The target is peptidase M50 from Actinomycetes.

Target sequence: MIAEQDAADDLIPPGVATVRAVRERASIIGAVTATLANPDMRRVVVVAGPELPDAFCAAVVARLMLVERLDVEVALVLPAPTLATKIYELPFGAPAVELAQSGAAVELPLVRDDAAIVLLGRAHQRGVDGDLGGESYVDNDLLYRGRTKGVVIEPLMTMPGVRAKVDRRWRSSWLTGRAVQTGAPQLVVDRDGVPGPRPVKRSTFYRHHVNWKLVRP

Starting minibinder sequence: MLEEIFRRVREFFEDEENFEHFVSRFRRLASEEEIERLSRFLDRSKGLSEEELFRAYGRFILYFLSRF

Predicted complex (target, then binder):
């Protein structure tokens, strides 16, 4: 079990081997390494705290991805409803703890970006000063060209794995594909509520070539 | 030959760890045909404008990075 430092104690069963972590690269690496040191490890239970819980879960899954251990089943224990619980149809709180112990995993598409960050809920691509001047494609299909408020990106439980839409005042349609590519003179990327450290000229979210194994009802 | 290819491909990565992961997997898994395809892609990508690089980057993701 990997639990965020401020995860609620009532979401952590007593007597279960638990590694605590904070939302820092070295801490996540250390927690995953310690957990995977058990050669019989078949399932990692990730217990998030109350602040941006999808991002903590995504950081753990990203580490599994980067060390090539997506063969390990993942169970997510989020304290409250999130975009990830909606997208992946997961319970939260105490029911999530029960599911983590007794549930079966299924193989699902995993979405990550060109910075090796996993996306479990929603990403936003925006301009530095509000408006995003550029273009976006979903695979080979134009999503937009010109100016927009931004691009919204979410994972899917089914192939092709990724969906995106233009962030407009009125409704816009989702396009689905394997990859969502955006280019602009400057763009800022938020992933599961966490802003990127600097503006970039391009940002791509895509289905990873290996599925992850998520415990679901 | 692979070291020269990897030196040239580095510019397509925003993240060092993602680059190292790609290099490790490509070295282990790529066929001679895939190595030649990447080399030709890199040769065709020389001297591109920013707009052309954006499209080259998209093709790199779809045909190489997303496969390794």
């Amino acid at each position: 079990m990997i639990a965020e430092q401020d995860a609620a104690d009532d979401l952590i069963p007593p007597g279960v081997a638990t590694v605590r972590a904070v939302r820092e690269r070295a801490s996540i690496i250390g927690a995953v390494t310690a957990t995977l040191a058990n050669p019989d490890m078949r399932r990692v239970v990730v217990v998030a705290g109350p602040e941006l819980p999808d991002a903590f879960c995504a950081a753990v899954v990203a580490r599994l991805m980067l060390v090539e251990r997506l063969d390990v089943e993942v169970a997510l224990v989020l304290p409250a409803p999130t975009l990830a619980t909606k997208i992946y149809e997961l319970p939260f709180g105490a029911p999530a703890v029960e599911l983590a112990q007794s549930g079966a995993a299924v193989e699902l598409p995993l979405v990550r970006d060109d910075a090796a960050i996993v996306l479990l809920g929603r990403a936003h691509q925006r301009g530095v000063d509000g408006d995003l001047g550029g273009e976006s494609y979903v695979d080979n299909d134009l999503l937009y060209r010109g100016r927009t408020k931004g691009v919204v990106i979410e994972p899917l439980m089914t192939m092709p794995g990724v969906r995106a839409k233009v962030d407009r005042r009125w409704r816009s349609s989702w396009l689905t594909g394997r990859a969502v590519q955006t280019g602009a003179p400057q763009l800022v990327v938020d992933r599961d509520g966490v802003p990127g450290p600097r503006p970039v000229k391009r940002s791509t979210f895509y289905r990873h070539h290996v599925n992850w194994k998520l415990v679901r009802p | 030959m692979l070291e020269e290819i990897f030196r040239r491909v580095r510019e397509f990565f925003e993240d060092e760890e993602n680059f190292e992961h790609f290099v490790s997997r490509f070295r282990r898994l790529a066929s001679e045909e895939e190595i030649e395809r990447l080399s030709r892609f890199l040769d065709r990508s020389k001297g591109l404008s920013e707009e052309e690089l954006f499209r080259a980057y998209g093709r790199f993701i779809l045909y190489f990075l997303s496969r390794f």

All structures and changes in binding below are computed predictions, not measurements.

Design 1 is p.Glu17Val/p.Arg55Met. Binder Glu17, in helix 2, forms salt bridges with target Arg25 and Arg63, while binder Arg55, in helix 4, pairs with target Glu135 near target Arg145. In silico, these mutations should lower affinity for the target, so the starting design stays. No reliable bound arrangement emerges. Both substitutions remove a paired charge, which probably explains the loss, but their effects cannot be separated.

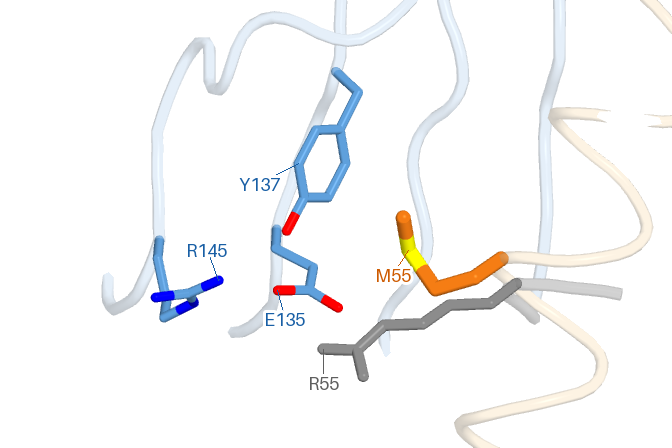
Binder p.Arg55Met, with the old side chain in gray, the new one in orange, and target Glu135, Tyr137 and Arg145 in blue. Throughout, dashed lines are the polar contacts of just the one model drawn; a bond that most other predictions lack is treated as absent in the text.

Design 2 is p.Glu11Val, in helix 1, where binder Glu11 hydrogen-bonds through its backbone to target Arg202. Predicted binding after this mutation: about unchanged, tentatively, and the mutation is not kept. Valine only grazes Arg202. Binder Glu14 and Ser66 lose their respective contacts with target Arg202 and Tyr206, while binder Leu62 settles against target Asp139. These shifts may be minor or may cancel.

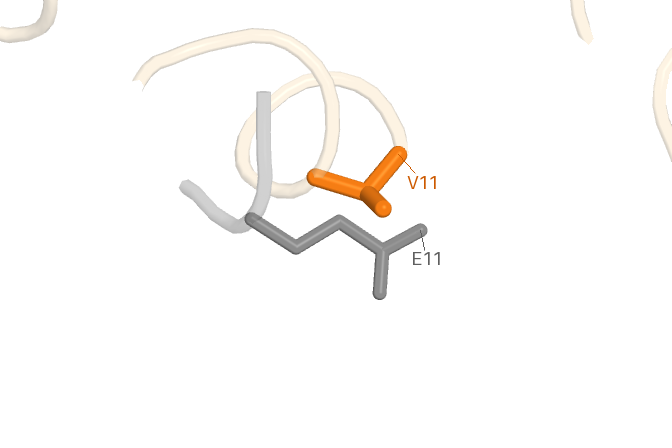
Binder p.Glu11Val, with no target residue near enough to draw.

Design 3 is p.Arg25Glu/p.Ser66Glu. Binder Arg25, in helix 2, makes a salt bridge with target Glu68 and a hydrogen bond with target His209; binder Ser66, in the C-terminal loop, rests on target Tyr206. The predicted outcome for engagement of the target is a loss, and both mutations are dropped. The binder cannot be placed with confidence. Reversing the charge at position 25 plausibly repels Glu68, though the other new glutamate may contribute.

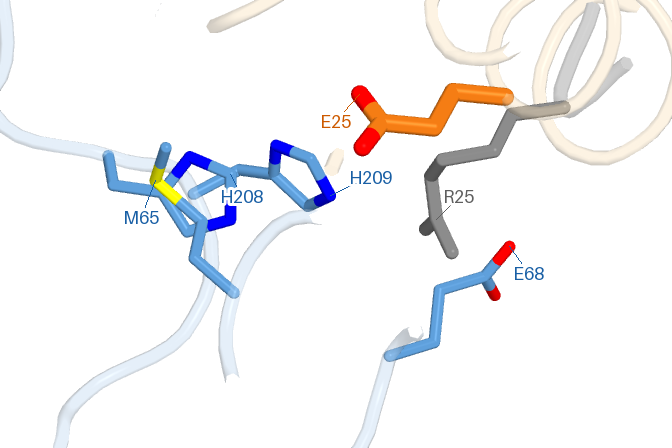
Binder p.Arg25Glu, laid onto the earlier design's pose, with target Met65, Glu68, His208 and His209.

Design 4 is p.Glu11Gln, again at the binder residue whose backbone bonds to target Arg202. This variant is expected to bind on par with the best design so far, which remains the start. Glutamine preserves the hydrogen bond. Together with the valine result, this suggests that the side chain here matters little.

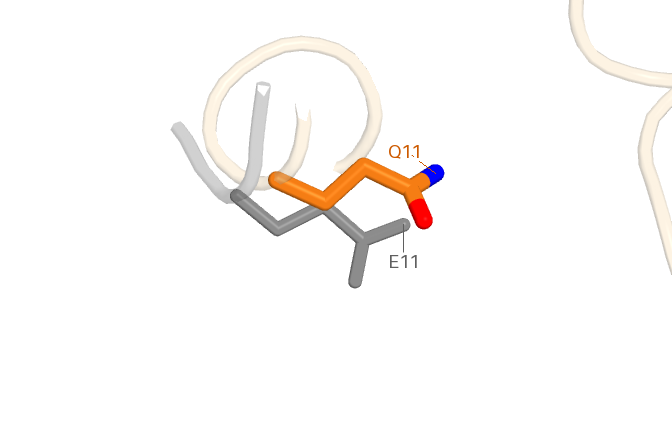
Binder p.Glu11Gln, with no target residue within drawing distance.

Design 5 is p.Arg28Asn/p.Phe68Gln. Binder Arg28, in helix 2, pairs with target Glu68, and the binder's terminal Phe68 just brushes target His209. In silico, the pair should lower affinity, so it is set aside. The modelled complex is too uncertain to read contacts from. Short, neutral asparagine cannot replace a salt bridge, a likely cost, although a role for the phenylalanine is not excluded.

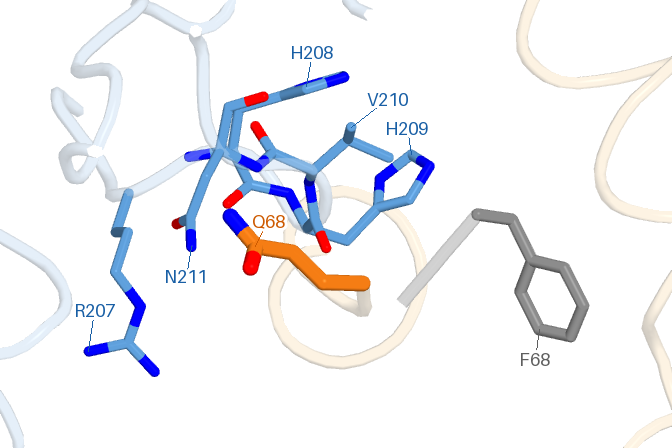
Binder p.Phe68Gln, laid onto the earlier design's pose, with target Arg207 through Asn211.

Design 6 is p.Arg28Tyr/p.Phe54Trp. Binder Arg28 bridges to target Glu68, while binder Phe54, in helix 4, lies against target Glu135, Tyr137, Gln181, Thr182 and Gly183. Predicted binding after these mutations: greatly reduced, and neither is kept. No dependable pose is found. Tryptophan may be too bulky for this patch of strands, and tyrosine gives up the charge facing Glu68; either or both could be responsible.

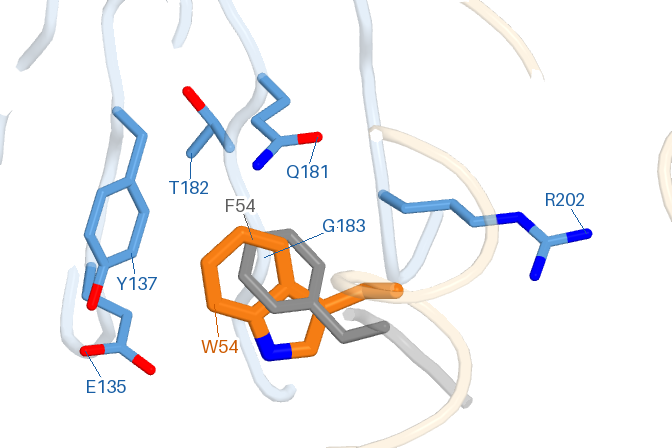
Binder p.Phe54Trp with target Glu135, Tyr137, Gln181, Thr182, Gly183 and Arg202.

Design 7 is p.Asn18Phe/p.Tyr57Arg. Binder Asn18, in helix 2, hydrogen-bonds to target Arg112 and the backbone of target Asp114, and touches target Ala116. Binder Tyr57, in helix 4, bonds to Asp114 and leans on target Arg202. The computed outcome for engagement is a large loss, leaving the start in place. Without a trustworthy complex, the cause is conjecture: phenylalanine cannot make asparagine's hydrogen bonds, and the new arginine could repel Arg202.

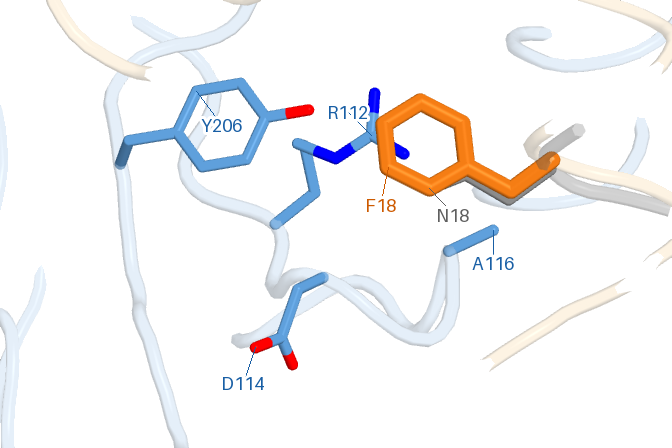
Binder p.Asn18Phe with target Arg112, Asp114, Ala116 and Tyr206.

Design 8 is p.Glu17Lys/p.Arg28Ala. Binder Glu17 pairs with target Arg25 and Arg63, and binder Arg28 with target Glu68. The variant is predicted to bind far more weakly than the best design so far and is discarded. Its position on the target is unresolved. Lysine would face like charges and alanine erases a salt bridge, so helix 2 probably loses anchors at both ends.

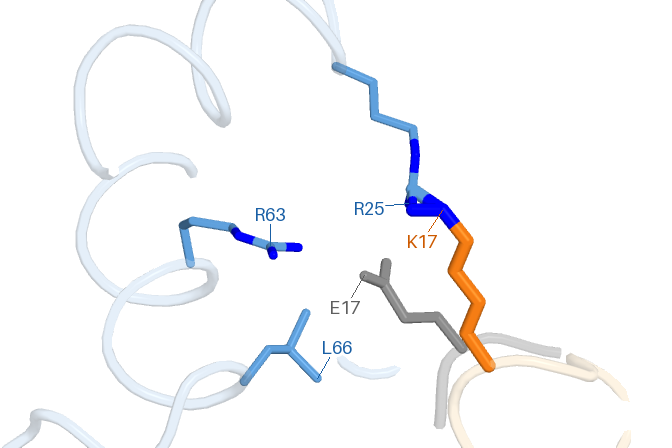
Binder p.Glu17Lys with target Arg25, Arg63 and Leu66.

Design 9 is p.Leu65Arg, in the C-terminal loop, where binder Leu65 sits against target Tyr206. In silico, this mutation should raise affinity greatly, and it becomes the best design so far. Arginine still lies on Tyr206 and now hydrogen-bonds to it, while its backbone bonds to target Arg178 and His209. Binder His21 gains a hydrogen bond to target Glu68, as does the binder Ile61 backbone to Arg178. A long side chain with a polar tip seems to suit the tyrosine, outweighing the nearby positive charge of target Arg112 and the lost salt bridges of binder Glu14 and Arg55.

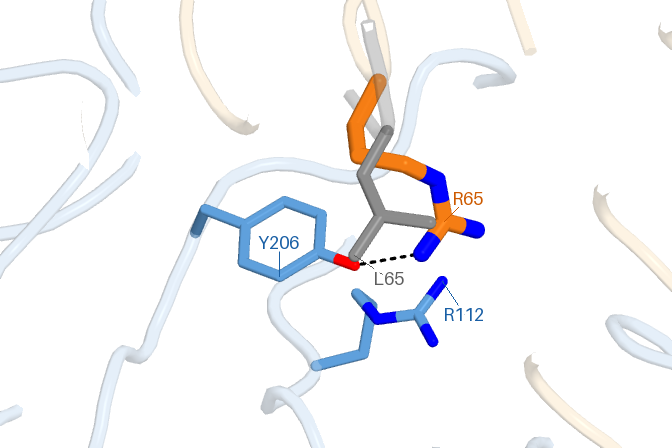
Binder p.Leu65Arg with target Arg112 and Tyr206.

Design 10 is p.Glu14Arg/p.Phe54Val. Binder Glu14, in the loop before helix 2, now only skims target Asp114, Val200 and Arg202; binder Phe54 covers the patch around target Tyr137 and Gln181. Predicted binding after these mutations: reduced, tentatively, so design 9 stands. Valine reaches only target Gly183, Arg14 sits near the like-charged Arg202, and binder Ile61 loses contact with target Arg178 and Thr204. Poorer packing and repulsion may both contribute.

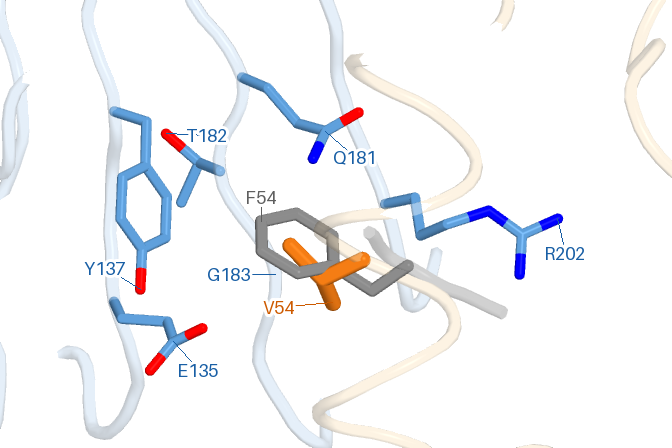
Binder p.Phe54Val with target Glu135, Tyr137, Gln181, Thr182, Gly183 and Arg202.

Design 11 is p.Glu17Gln/p.Tyr57Phe. Binder Glu17 bridges to target Arg25 and Arg63 and touches target Leu66; binder Tyr57 rests on target Asp114 and Arg202. The modelled outcome for engagement is a large loss, and neither mutation is retained. Gln17 hardly reaches the former partners, and Phe57 keeps only Arg202. Both changes nearly preserve shape, which points to the missing charge, the missing hydroxyl, or both.

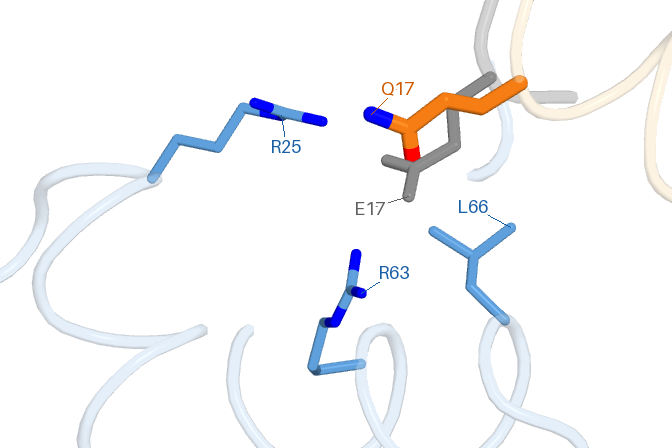
Binder p.Glu17Gln with target Arg25, Arg63 and Leu66.

Design 12 is p.Asn18Trp/p.Glu50Gln. Binder Asn18 bonds to target Arg112 and the target Asp114 backbone, whereas binder Glu50, in helix 4, has only slight contact with target Lys201. The variant is expected to bind much more weakly than the best design so far and is dropped. No convincing complex forms in the model. Crowding tryptophan into a small polar site is the likelier cause, though it is not tested alone.

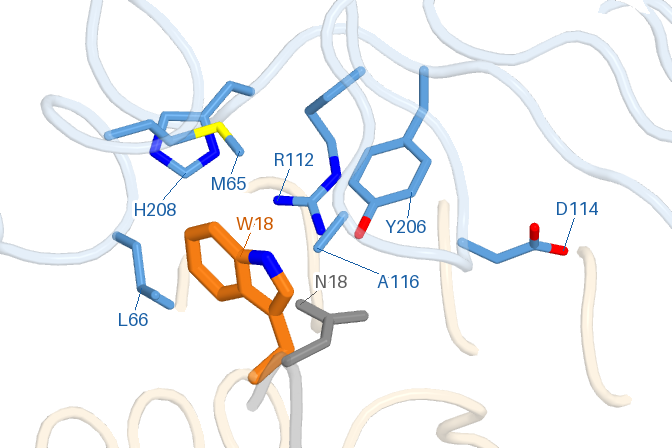
Binder p.Asn18Trp with target residues including Leu66, Arg112, Asp114, Ala116 and Tyr206.

Design 13 is p.Phe54Met/p.Arg65Met. Binder Phe54 spans target Glu135, Tyr137 and Gln181 through Gly183, and binder Arg65 bonds to target Tyr206, Arg178 and His209. In silico, these mutations should lower affinity sharply, so design 9 stays. Met54 loses Gln181 and Thr182. Met65 still touches Tyr206 but makes none of the hydrogen bonds. A restored bond from binder Tyr57 to target Asp114 apparently cannot offset these losses.

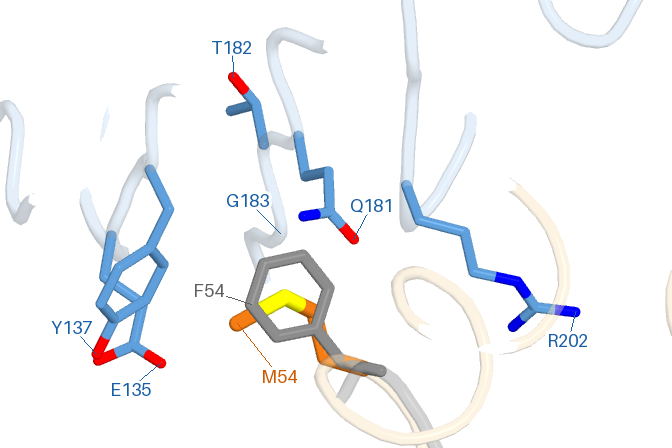
Binder p.Phe54Met with target Glu135, Tyr137, Gln181, Thr182, Gly183 and Arg202.

Design 14 is p.Asn18Asp/p.Arg67Lys. Binder Asn18 contacts target Arg112, Asp114 and Ala116, while binder Arg67, in the C-terminal loop, grazes target His209. Predicted binding after these mutations: improved, tentatively, and both join Arg65 in the best design so far. Asp18 gives up the Asp114 backbone bond but keeps Ala116 and forms a salt bridge with Arg112. Lys67 remains peripheral, and binder His21 shifts its hydrogen bond from target Glu68 to the target Leu66 backbone. Adding a complementary charge without bulk is a plausible explanation, though this pair alone cannot establish it.

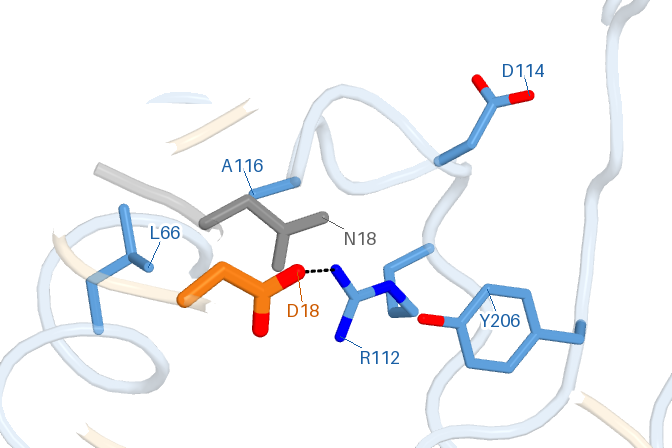
Binder p.Asn18Asp with target Leu66, Arg112, Asp114, Ala116 and Tyr206.

Design 15 is p.Asp18Asn/p.Arg65Leu. Binder Asp18 pairs with target Arg112, and binder Arg65, close to that same arginine, hydrogen-bonds to target Tyr206. The predicted outcome for engagement is a large loss, so design 14 stands. Asn18 recovers its original hydrogen bonds in place of the salt bridge, and Leu65 merely lies against Tyr206. Since Lys67 is still present, it seems unable to sustain the earlier gains by itself.

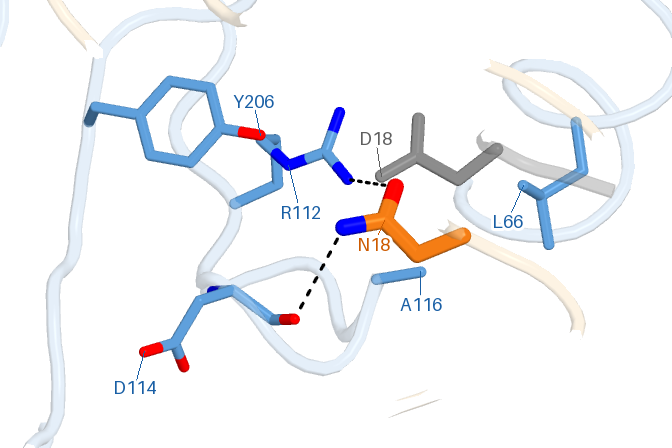
Binder p.Asp18Asn with target Leu66, Arg112, Asp114, Ala116 and Tyr206.

Design 16 is p.Glu14Lys/p.His21Tyr. Binder Glu14 touches target Ala115 near the like-charged target Asp114; binder His21, in helix 2, rests on target Leu66 and bonds to its backbone. The variant is predicted to bind more strongly than the best design so far, and both mutations are kept. Lys14 forms a salt bridge with Asp114 and bonds to the target Arg202 backbone. Tyr21 spreads across target Leu66, Glu68, His208 and His209, hydrogen-bonding to both histidines. Turning repulsion into attraction and extending the ring's reach may both help, in unknown shares.

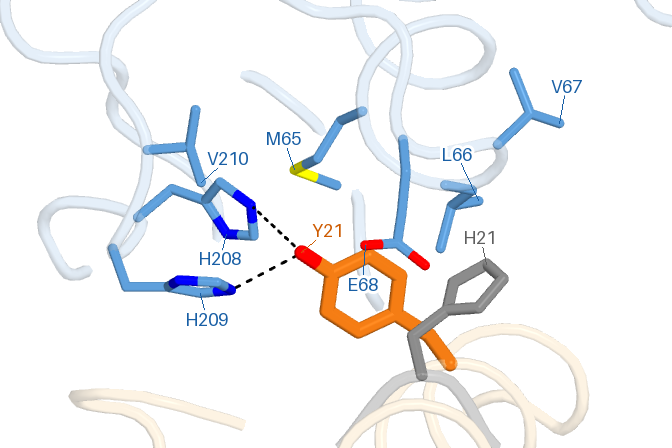
Binder p.His21Tyr with target residues including Leu66, Glu68, His208 and His209.

The overall best is design 16, which carries p.Glu14Lys/p.Asn18Asp/p.His21Tyr/p.Leu65Arg/p.Arg67Lys. Its interface is modelled with confidence, and its predicted binding is far better than that of the start.

Final sequence: MLEEIFRRVREFFKDEEDFEYFVSRFRRLASEEEIERLSRFLDRSKGLSEEELFRAYGRFILYFRSKF

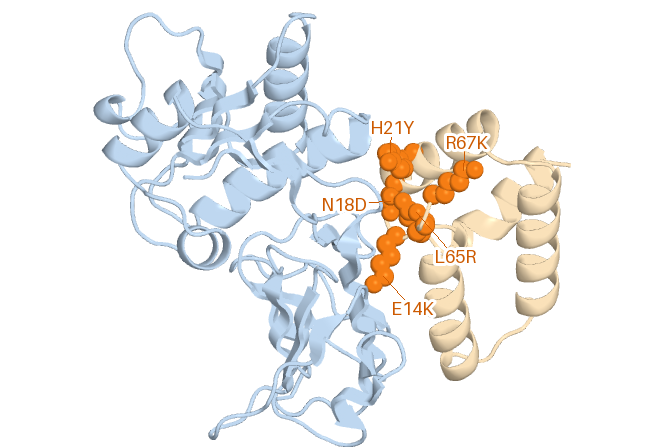
The whole final complex, with the target in pale blue, the binder in pale orange, and side chains that differ from the start as orange spheres.

The predictions favor a binder that matches this target's charges site by site. Along helix 2, that means acidic residues at 17, facing target Arg25 and Arg63, and at 18, facing target Arg112, with arginines at 25 and 28 for target Glu68. They also favor, as a pair, lysine at 14 beside target Asp114 and tyrosine at 21 against target His208 and His209. In helix 4, phenylalanine at 54 covers the patch around target Tyr137, and tyrosine at 57 meets Asp114. Arginine at 65, which can hydrogen-bond to target Tyr206, has the clearest support because it is tested alone; the other preferences rest on paired mutations.

Binder position 11 tolerates both substitutions tried. The predictions argue against neutralizing or reversing the charges at binder positions 17, 25 and 28, placing large aromatics at 18, exchanging Phe54 for a bulkier or nonaromatic side chain, and leaving a purely nonpolar residue at 65.